# Substitutions in a minibinder designed against dephospho-CoA kinase

The target was dephospho-CoA kinase, with the sequence: MRKIIGVAGTIGAGKDIVTKYIAEKYGYEVIIMGDLVRKVAKEEGLDESRESLVRVQKEKVEKFGKSYWGKMVVDLIEEKDWKKVVINGIRRVEDYLIPKNHFKEDKFVFLFVDADPKLRAERLIKRGREGDPKNWDEFLIQENWENENFDYDKLRKLYDYKIENNGTLEELYQKVDDFIKKFSLE

The starting binder had the sequence: SVEDVREDPDGTVTFRFREKDVDDPEFLRRLSRLMGKRAPQDMTATREGDIREVRARLADPRR

The predicted pose of the binder on its target:
Amino acid sequence: MRKIIGVAGTIGAGKDIVTKYIAEKYGYEVIIMGDLVRKVAKEEGLDESRESLVRVQKEKVEKFGKSYWGKMVVDLIEEKDWKKVVINGIRRVEDYLIPKNHFKEDKFVFLFVDADPKLRAERLIKRGREGDPKNWDEFLIQENWENENFDYDKLRKLYDYKIENNGTLEELYQKVDDFIKKFSLE
Amino acid sequence: SVEDVREDPDGTVTFRFREKDVDDPEFLRRLSRLMGKRAPQDMTATREGDIREVRARLADPRR
């Protein structure tokens, strides 16, 4: 019986930290949705620019249907025969529903990671990665675009558990440990 | 509301709006509709009094 954790979260909320902690402490394998998109872009001879990744993501859905990326996750888990896996970066309902329905006889738990918008903006500004917003106005435009183009509103109605990451790193780890215990995901 | 929106030939879009407009959810939705499915990137924001100006390159992988 597999243990599968789907992870979605708003930009800057800390879902990557949560995923890394789960993988390292509880021995979970990791699928990063963005890495699947980058892999497909590379296979098609495209660079890894934001433009190319958005194009690949959209073109595959248009050509093969909304289930394309979710099926790729299913196929990878089956091919590797992974028993404990975290799927990080779920942004569309189909990326959640397709694996959930395929693994319905397994334990599948959907985790949503969020934080106060001003904290998330501050974290992204401090991080300063290429493509990150440099101020509040840029954050608002980027977040609003993501809300209109991804399924976060729908995904917020589907999670099994929500973590609010408004405190310290140690408080975040405790909330993750509580989640793992609550759902018997050790 | 968005008072002055223009798109330059290089794909850069400039949004000019009042500081108060960002508290209006309908205004934010209108900004997103103007961008469509093209993701904003390489953004630069400037401020002149209560007027905000954001310039963004919109990603259009189909062109």

All structures and binding outcomes described here were computed, and none was measured.

## 1. Position 43

The first mutant changed M to Y at position 43, a loop residue that packed against target E138 and I141 and hydrogen-bonded through its backbone to target K134. Its predicted bond with the target was weaker than in the starting design, which remained the running best. No reliable binding arrangement emerged, perhaps because a rigid ring could not fit where flexible methionine had.

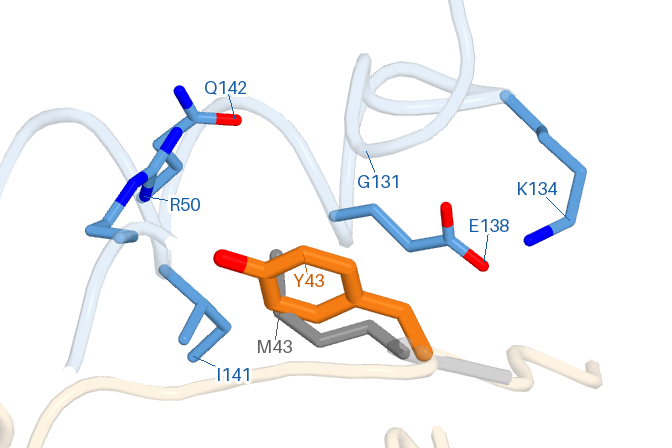
M to Y at position 43 near target K134, E138 and I141, with the old side chain gray, the new one orange and target residues blue. These views use one predicted model apiece and draw its polar contacts as dashes; the text counts only contacts that most of the models share.

## 2. Position 52

The substitution R to D at position 52, in strand 4, replaced a side chain that lay against target D137 and formed a salt bridge with it. This rendered the binder less potent in the prediction, and it was discarded. The mutant could not be placed with confidence, plausibly because the short aspartate could no longer supply a positive partner for D137.

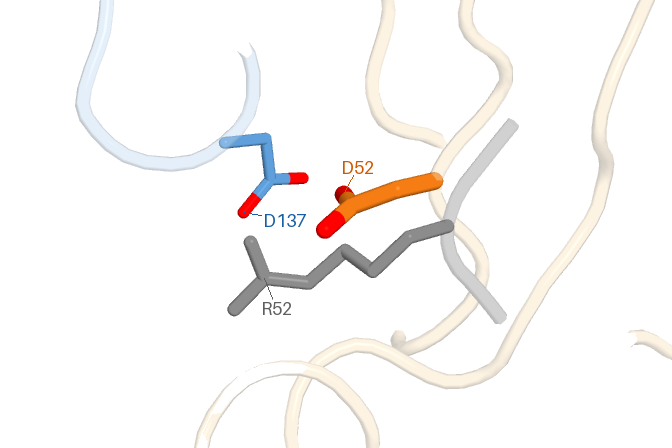
R to D at position 52, with target D137.

## 3. Position 39

Binder A39, a loop residue resting on target R50 and W145, underwent the substitution A to Y. In terms of predicted binding, the mutant was on par with the running best and was not adopted. Tyrosine kept both contacts and hydrogen-bonded to target Q142. Binder helix 1 gained some packing, but binder S32 and G36 lost hydrogen bonds, so gains and losses may have cancelled.

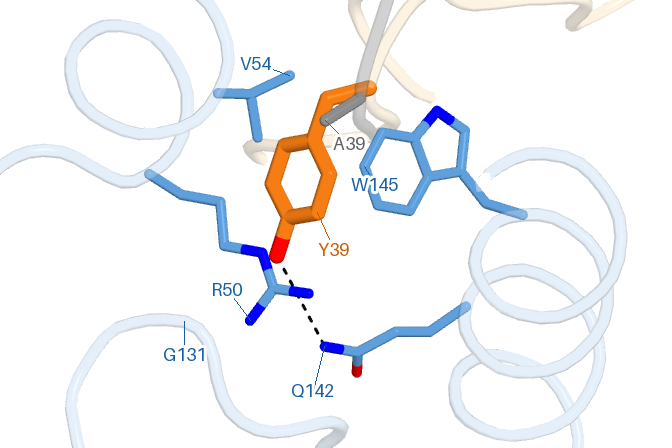
A to Y at position 39, with target R50, Q142 and W145.

## 4. Position 31

In helix 1, L to Q at position 31 replaced a leucine that only grazed target I141. Per the model, this probably enhanced recognition of the target, and the mutant became the running best. Glutamine hydrogen-bonded to target N144 and to the backbone of I141, suggesting that an amide suited these polar groups better than a hydrocarbon. Binder F17 and E19 also gained contacts, while S32, M35 and G36 each lost one.

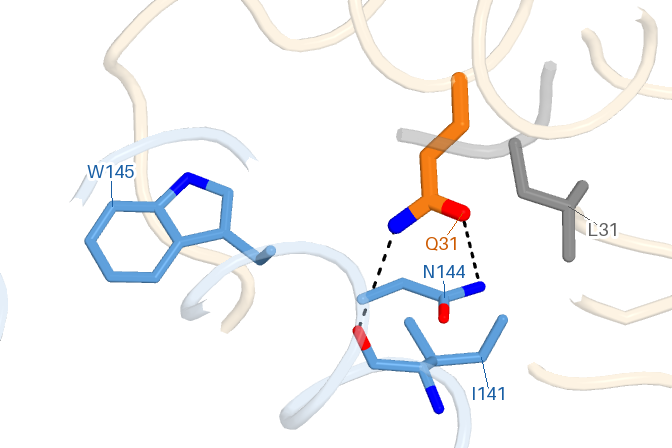
L to Q at position 31, with target I141, N144 and W145.

## 5. Position 38

Binder R38 hydrogen-bonded to target W145 through its loop backbone. As for R to W at position 38, the mutant was predicted to bind about as well as before and was set aside. Tryptophan made only glancing contact with W145, and the hydrogen bond was no longer seen. The contacts did not explain why this loss was tolerated.

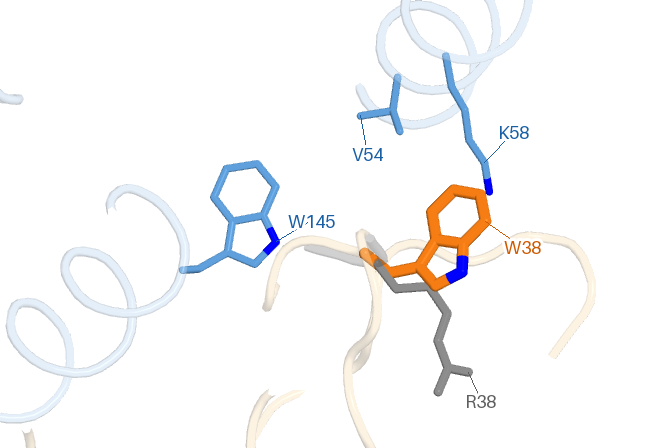
R to W at position 38, with target V54, K58 and W145.

## 6. Position 37

K to G at position 37 removed a loop side chain that merely brushed target V54, W145 and N149. The resulting binder was expected to grip the target about as firmly as the running best, which was retained. Glycine formed a backbone hydrogen bond to W145, while binder F27 lost its packing on target I141. The lysine side chain had apparently contributed little.

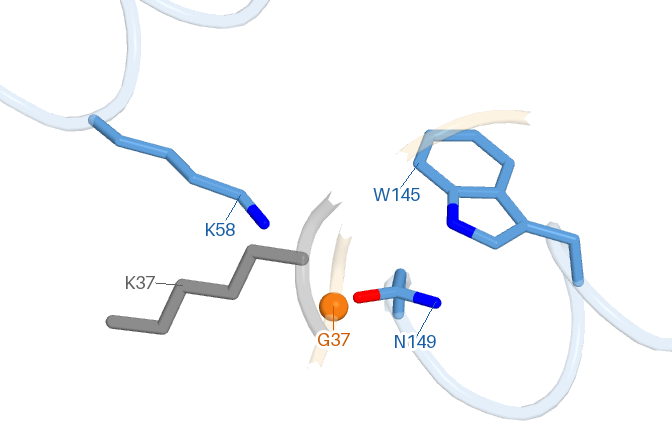
K to G at position 37, with target K58, W145 and N149.

## 7. Position 52

R to N at position 52 exchanged the arginine paired with target D137 for a neutral amide. The computed bond with the target was far weaker than in the running best, and the mutant was rejected. Again, no dependable pose was found. Since asparagine and aspartate both fared poorly, loss of arginine's reach and positive charge was a likelier cause than repulsion alone.

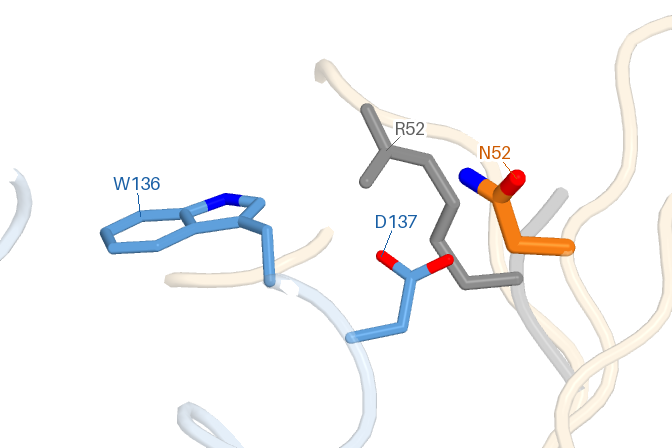
R to N at position 52, with target W136 and D137.

## 8. Position 59

A to V at position 59 enlarged a loop residue that sat against target E51. It rendered the binder less potent in the model and was not kept. Valine still touched E51, and binder P61 gained packing on target V54. The contacts thus offered no clear explanation, although a branched side chain may have strained the loop.

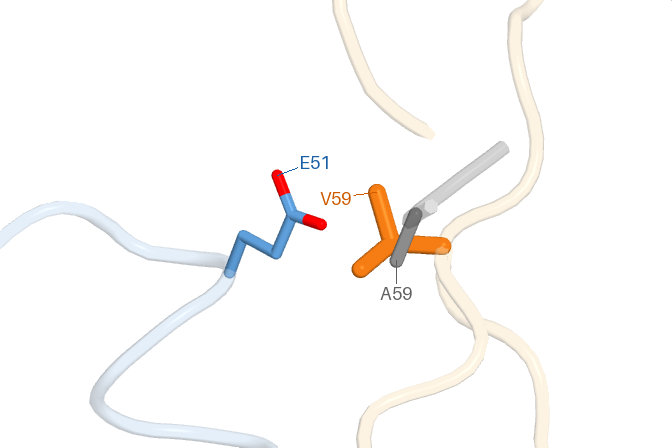
A to V at position 59, with target E51.

## 9. Position 39

In the running best, binder A39 packed on target W145, and the next substitution was A to P at position 39. In terms of predicted binding, the mutant was far superior and became the running best, carrying Q31 with it.

Proline packed against target R50, V54 and W145. Binder G36 gained backbone hydrogen bonds to target W145 and N149, and binder P40 packed on target I141, although binder E19, V22 and F27 each lost a contact. Proline restricts the backbone, so it probably held the loop in a favorable shape while filling a nonpolar niche, a combination that tyrosine could not offer.

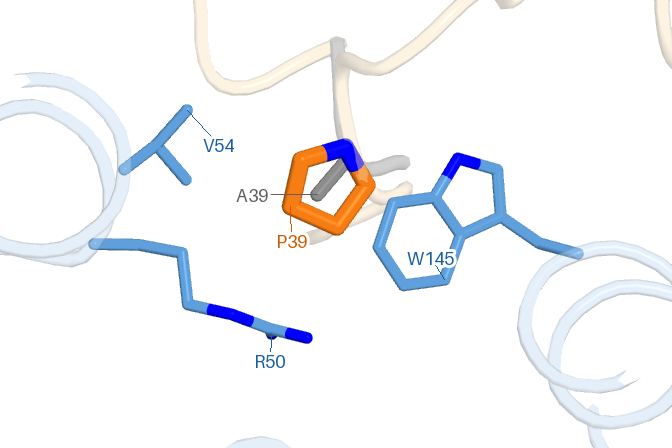
A to P at position 39, with target R50, V54 and W145.

## 10. Position 59

Binder A59 now touched both target R50 and E51. Per the model, A to S at position 59 probably impaired recognition severely, and it was dropped. Serine touched only E51. Binder P40 and P61 lost packing, while E19, V22 and F27 regained their earlier contacts, suggesting a shifted pose. Together with the valine result, this implied a preference for a residue both small and nonpolar.

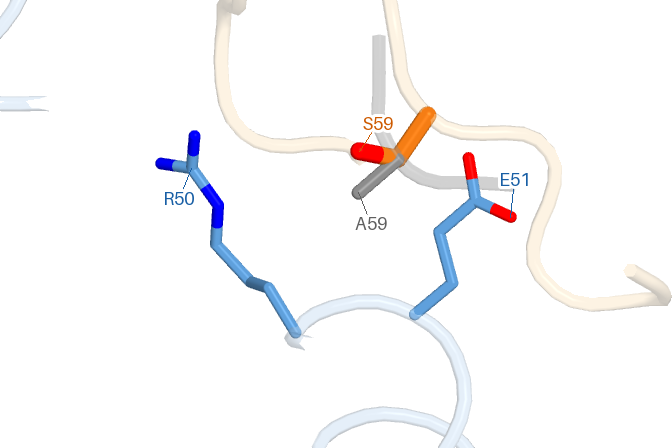
A to S at position 59, with target R50 and E51.

## 11. Position 32

Binder S32, in helix 1, lay against target E148. As for S to N at position 32, the mutant was expected to bind about as well as before, so the running best stood. Asparagine kept the packing and added a hydrogen bond to E148, but among other shifts binder P40 left target I141. An exposed hydrogen bond may have gained little in competition with water.

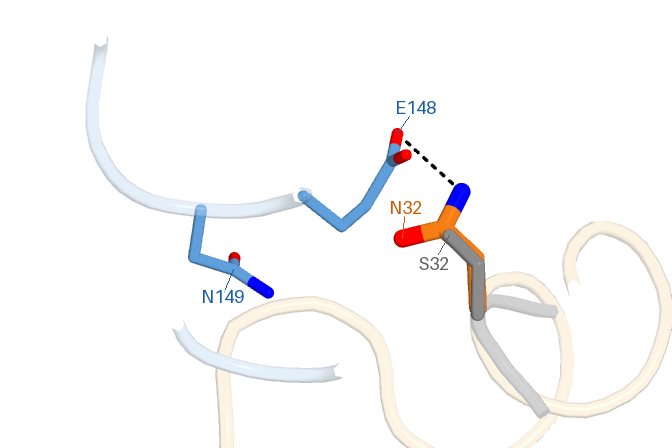
S to N at position 32, with target E148 and N149.

## 12. Position 41

Q to N at position 41 shortened a loop residue that packed on target R50 and hydrogen-bonded to target E51. The mutant was predicted to grip the target less firmly than the running best and was discarded. Asparagine scarcely reached either partner, presumably because it was one methylene shorter. Binder R57 also lost its salt bridge with E51, and binder P40 and M43 lost contact with target I141.

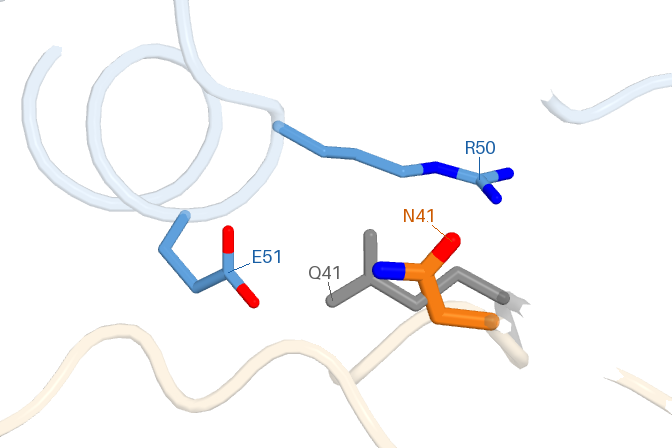
Q to N at position 41, with target R50 and E51.

## 13. Position 60

D to R at position 60 reversed the charge of a loop residue only marginally in contact with target E51. The modelled bond with the target was much weaker than in the running best, and the substitution was rejected. Arginine found no lasting partner, binder P40 and M43 left target I141, and binder G36 lost its hydrogen bond to target N149. The effect was probably indirect, perhaps through the shape of the loop.

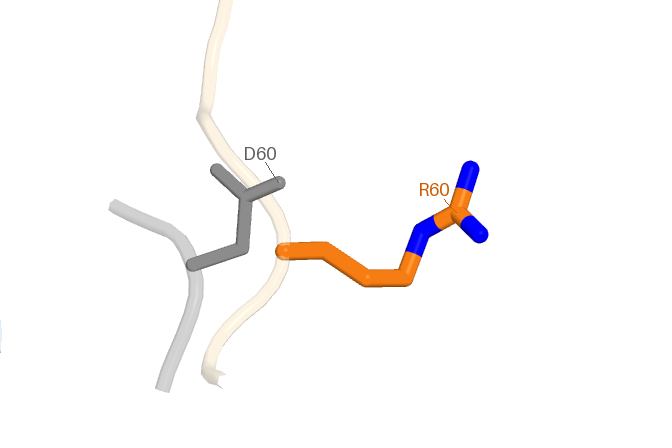
D to R at position 60, with the old binder laid onto the new pose and no target residue close enough to be drawn.

## 14. Position 61

P to W at position 61 replaced a loop proline packed against target V54 and R55. This rendered the binder far less potent in the prediction, and proline was retained. No trustworthy pose was obtained. The large indole may have fitted poorly on this helix surface, and the loop also lost proline's backbone restraint.

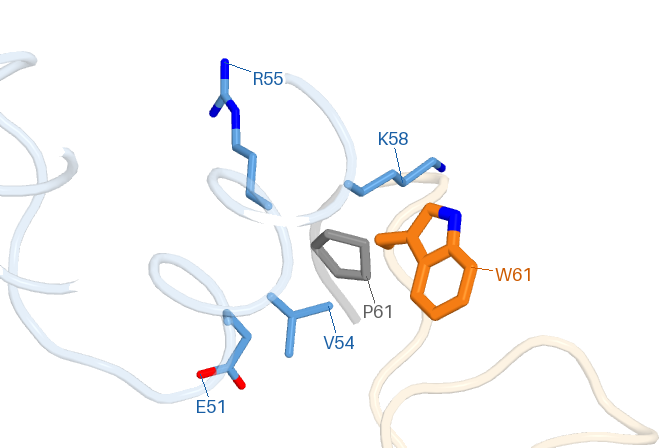
P to W at position 61, with the mutant laid onto the earlier design's pose near target E51, V54, R55 and K58.

## 15. Position 22

V to A at position 22 trimmed a loop residue that packed on target L140. In terms of predicted binding, the mutant was superior to the running best and replaced it, keeping Q31 and P39. Alanine hardly touched L140, and no other contact changed. The contacts did not explain the gain, though slight crowding may have been relieved.

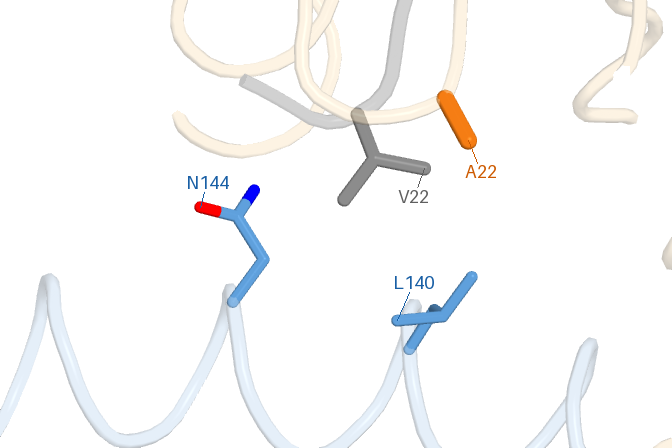
V to A at position 22, with target L140 and N144.

## 16. Position 39

P to D at position 39 replaced the proline nestled among target R50, V54 and W145. Per the model, this probably impaired recognition greatly, and it was not carried forward. Aspartate formed a salt bridge with R50 and still touched W145, but lost V54. Binder G36 and Q41 each lost a hydrogen bond, and A59 lost contact with R50. As the alanine and tyrosine results also suggested, proline's rigidity and fit seemed to matter more than an added polar interaction.

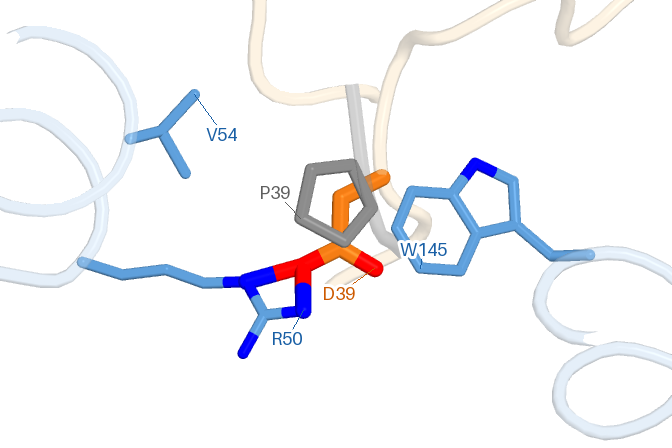
P to D at position 39, with target R50, V54 and W145.

## 17. Position 61

P to H at position 61 put an imidazole in place of the proline resting on target V54 and R55. With this substitution, the binder ended up binding far worse in the prediction, and the running best was unchanged. Histidine touched target R55 and K58 but not V54. Together with the tryptophan result, this suggested that aromatic rings could not reproduce proline's compact packing or backbone restraint.

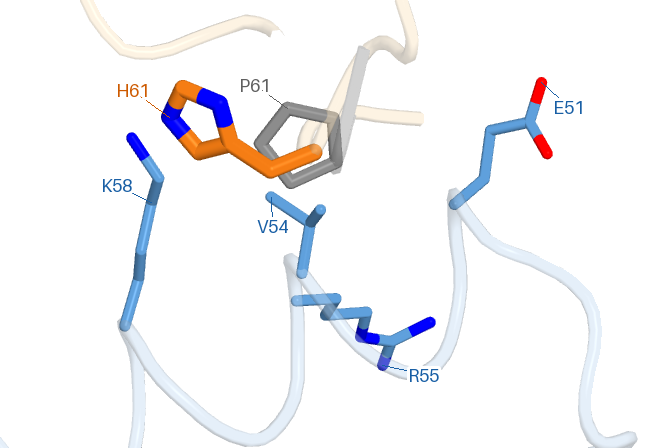
P to H at position 61, with target E51, V54, R55 and K58.

## The final design and the target's preferences

The best design combined V to A at position 22, L to Q at position 31 and A to P at position 39. It was predicted to bind far better than the starting design, with a confidently modelled interface.

Its sequence was: SVEDVREDPDGTVTFRFREKDADDPEFLRRQSRLMGKRPPQDMTATREGDIREVRARLADPRR

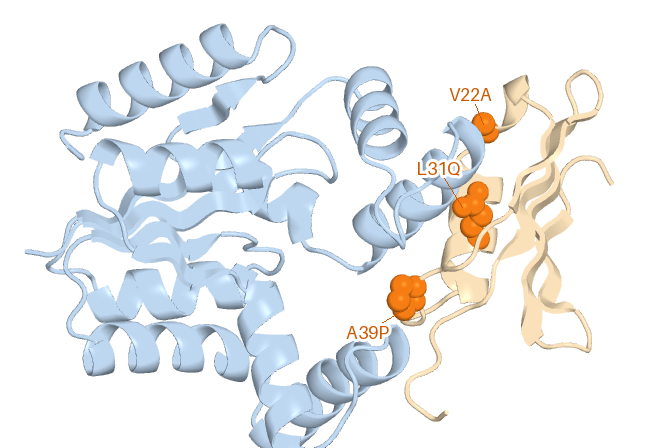
The whole final complex, with the target pale blue, the binder pale orange and side chains differing from the start as orange spheres.

The predictions favored compact, nonpolar packing around target I141 and W145, supplied by binder F15, M35, P39, P40, M43 and V54, with backbone hydrogen bonds from binder G36 and R38 to W145. On the target helix bearing R50, E51, V54 and R55, they favored proline at binder positions 39 and 61 and alanine at 59. Alanine was also preferred to valine at binder position 22, beside target L140.

Polar side chains were favored where they could reach a partner: binder Q31 at target N144, Q41 and R57 at target E51, and arginine near target D137. In the final model, binder R47 made the salt bridge to D137 while R52 packed against it. Binder positions 32, 37 and 38 tolerated the one substitution tried at each.

The predictions argued against aromatic rings at binder positions 43 and 61, shorter side chains at 41 and 52, valine or serine at 59, arginine at 60 and aspartate at 39. A new hydrogen bond or salt bridge did not ensure better predicted binding when neighboring contacts were lost.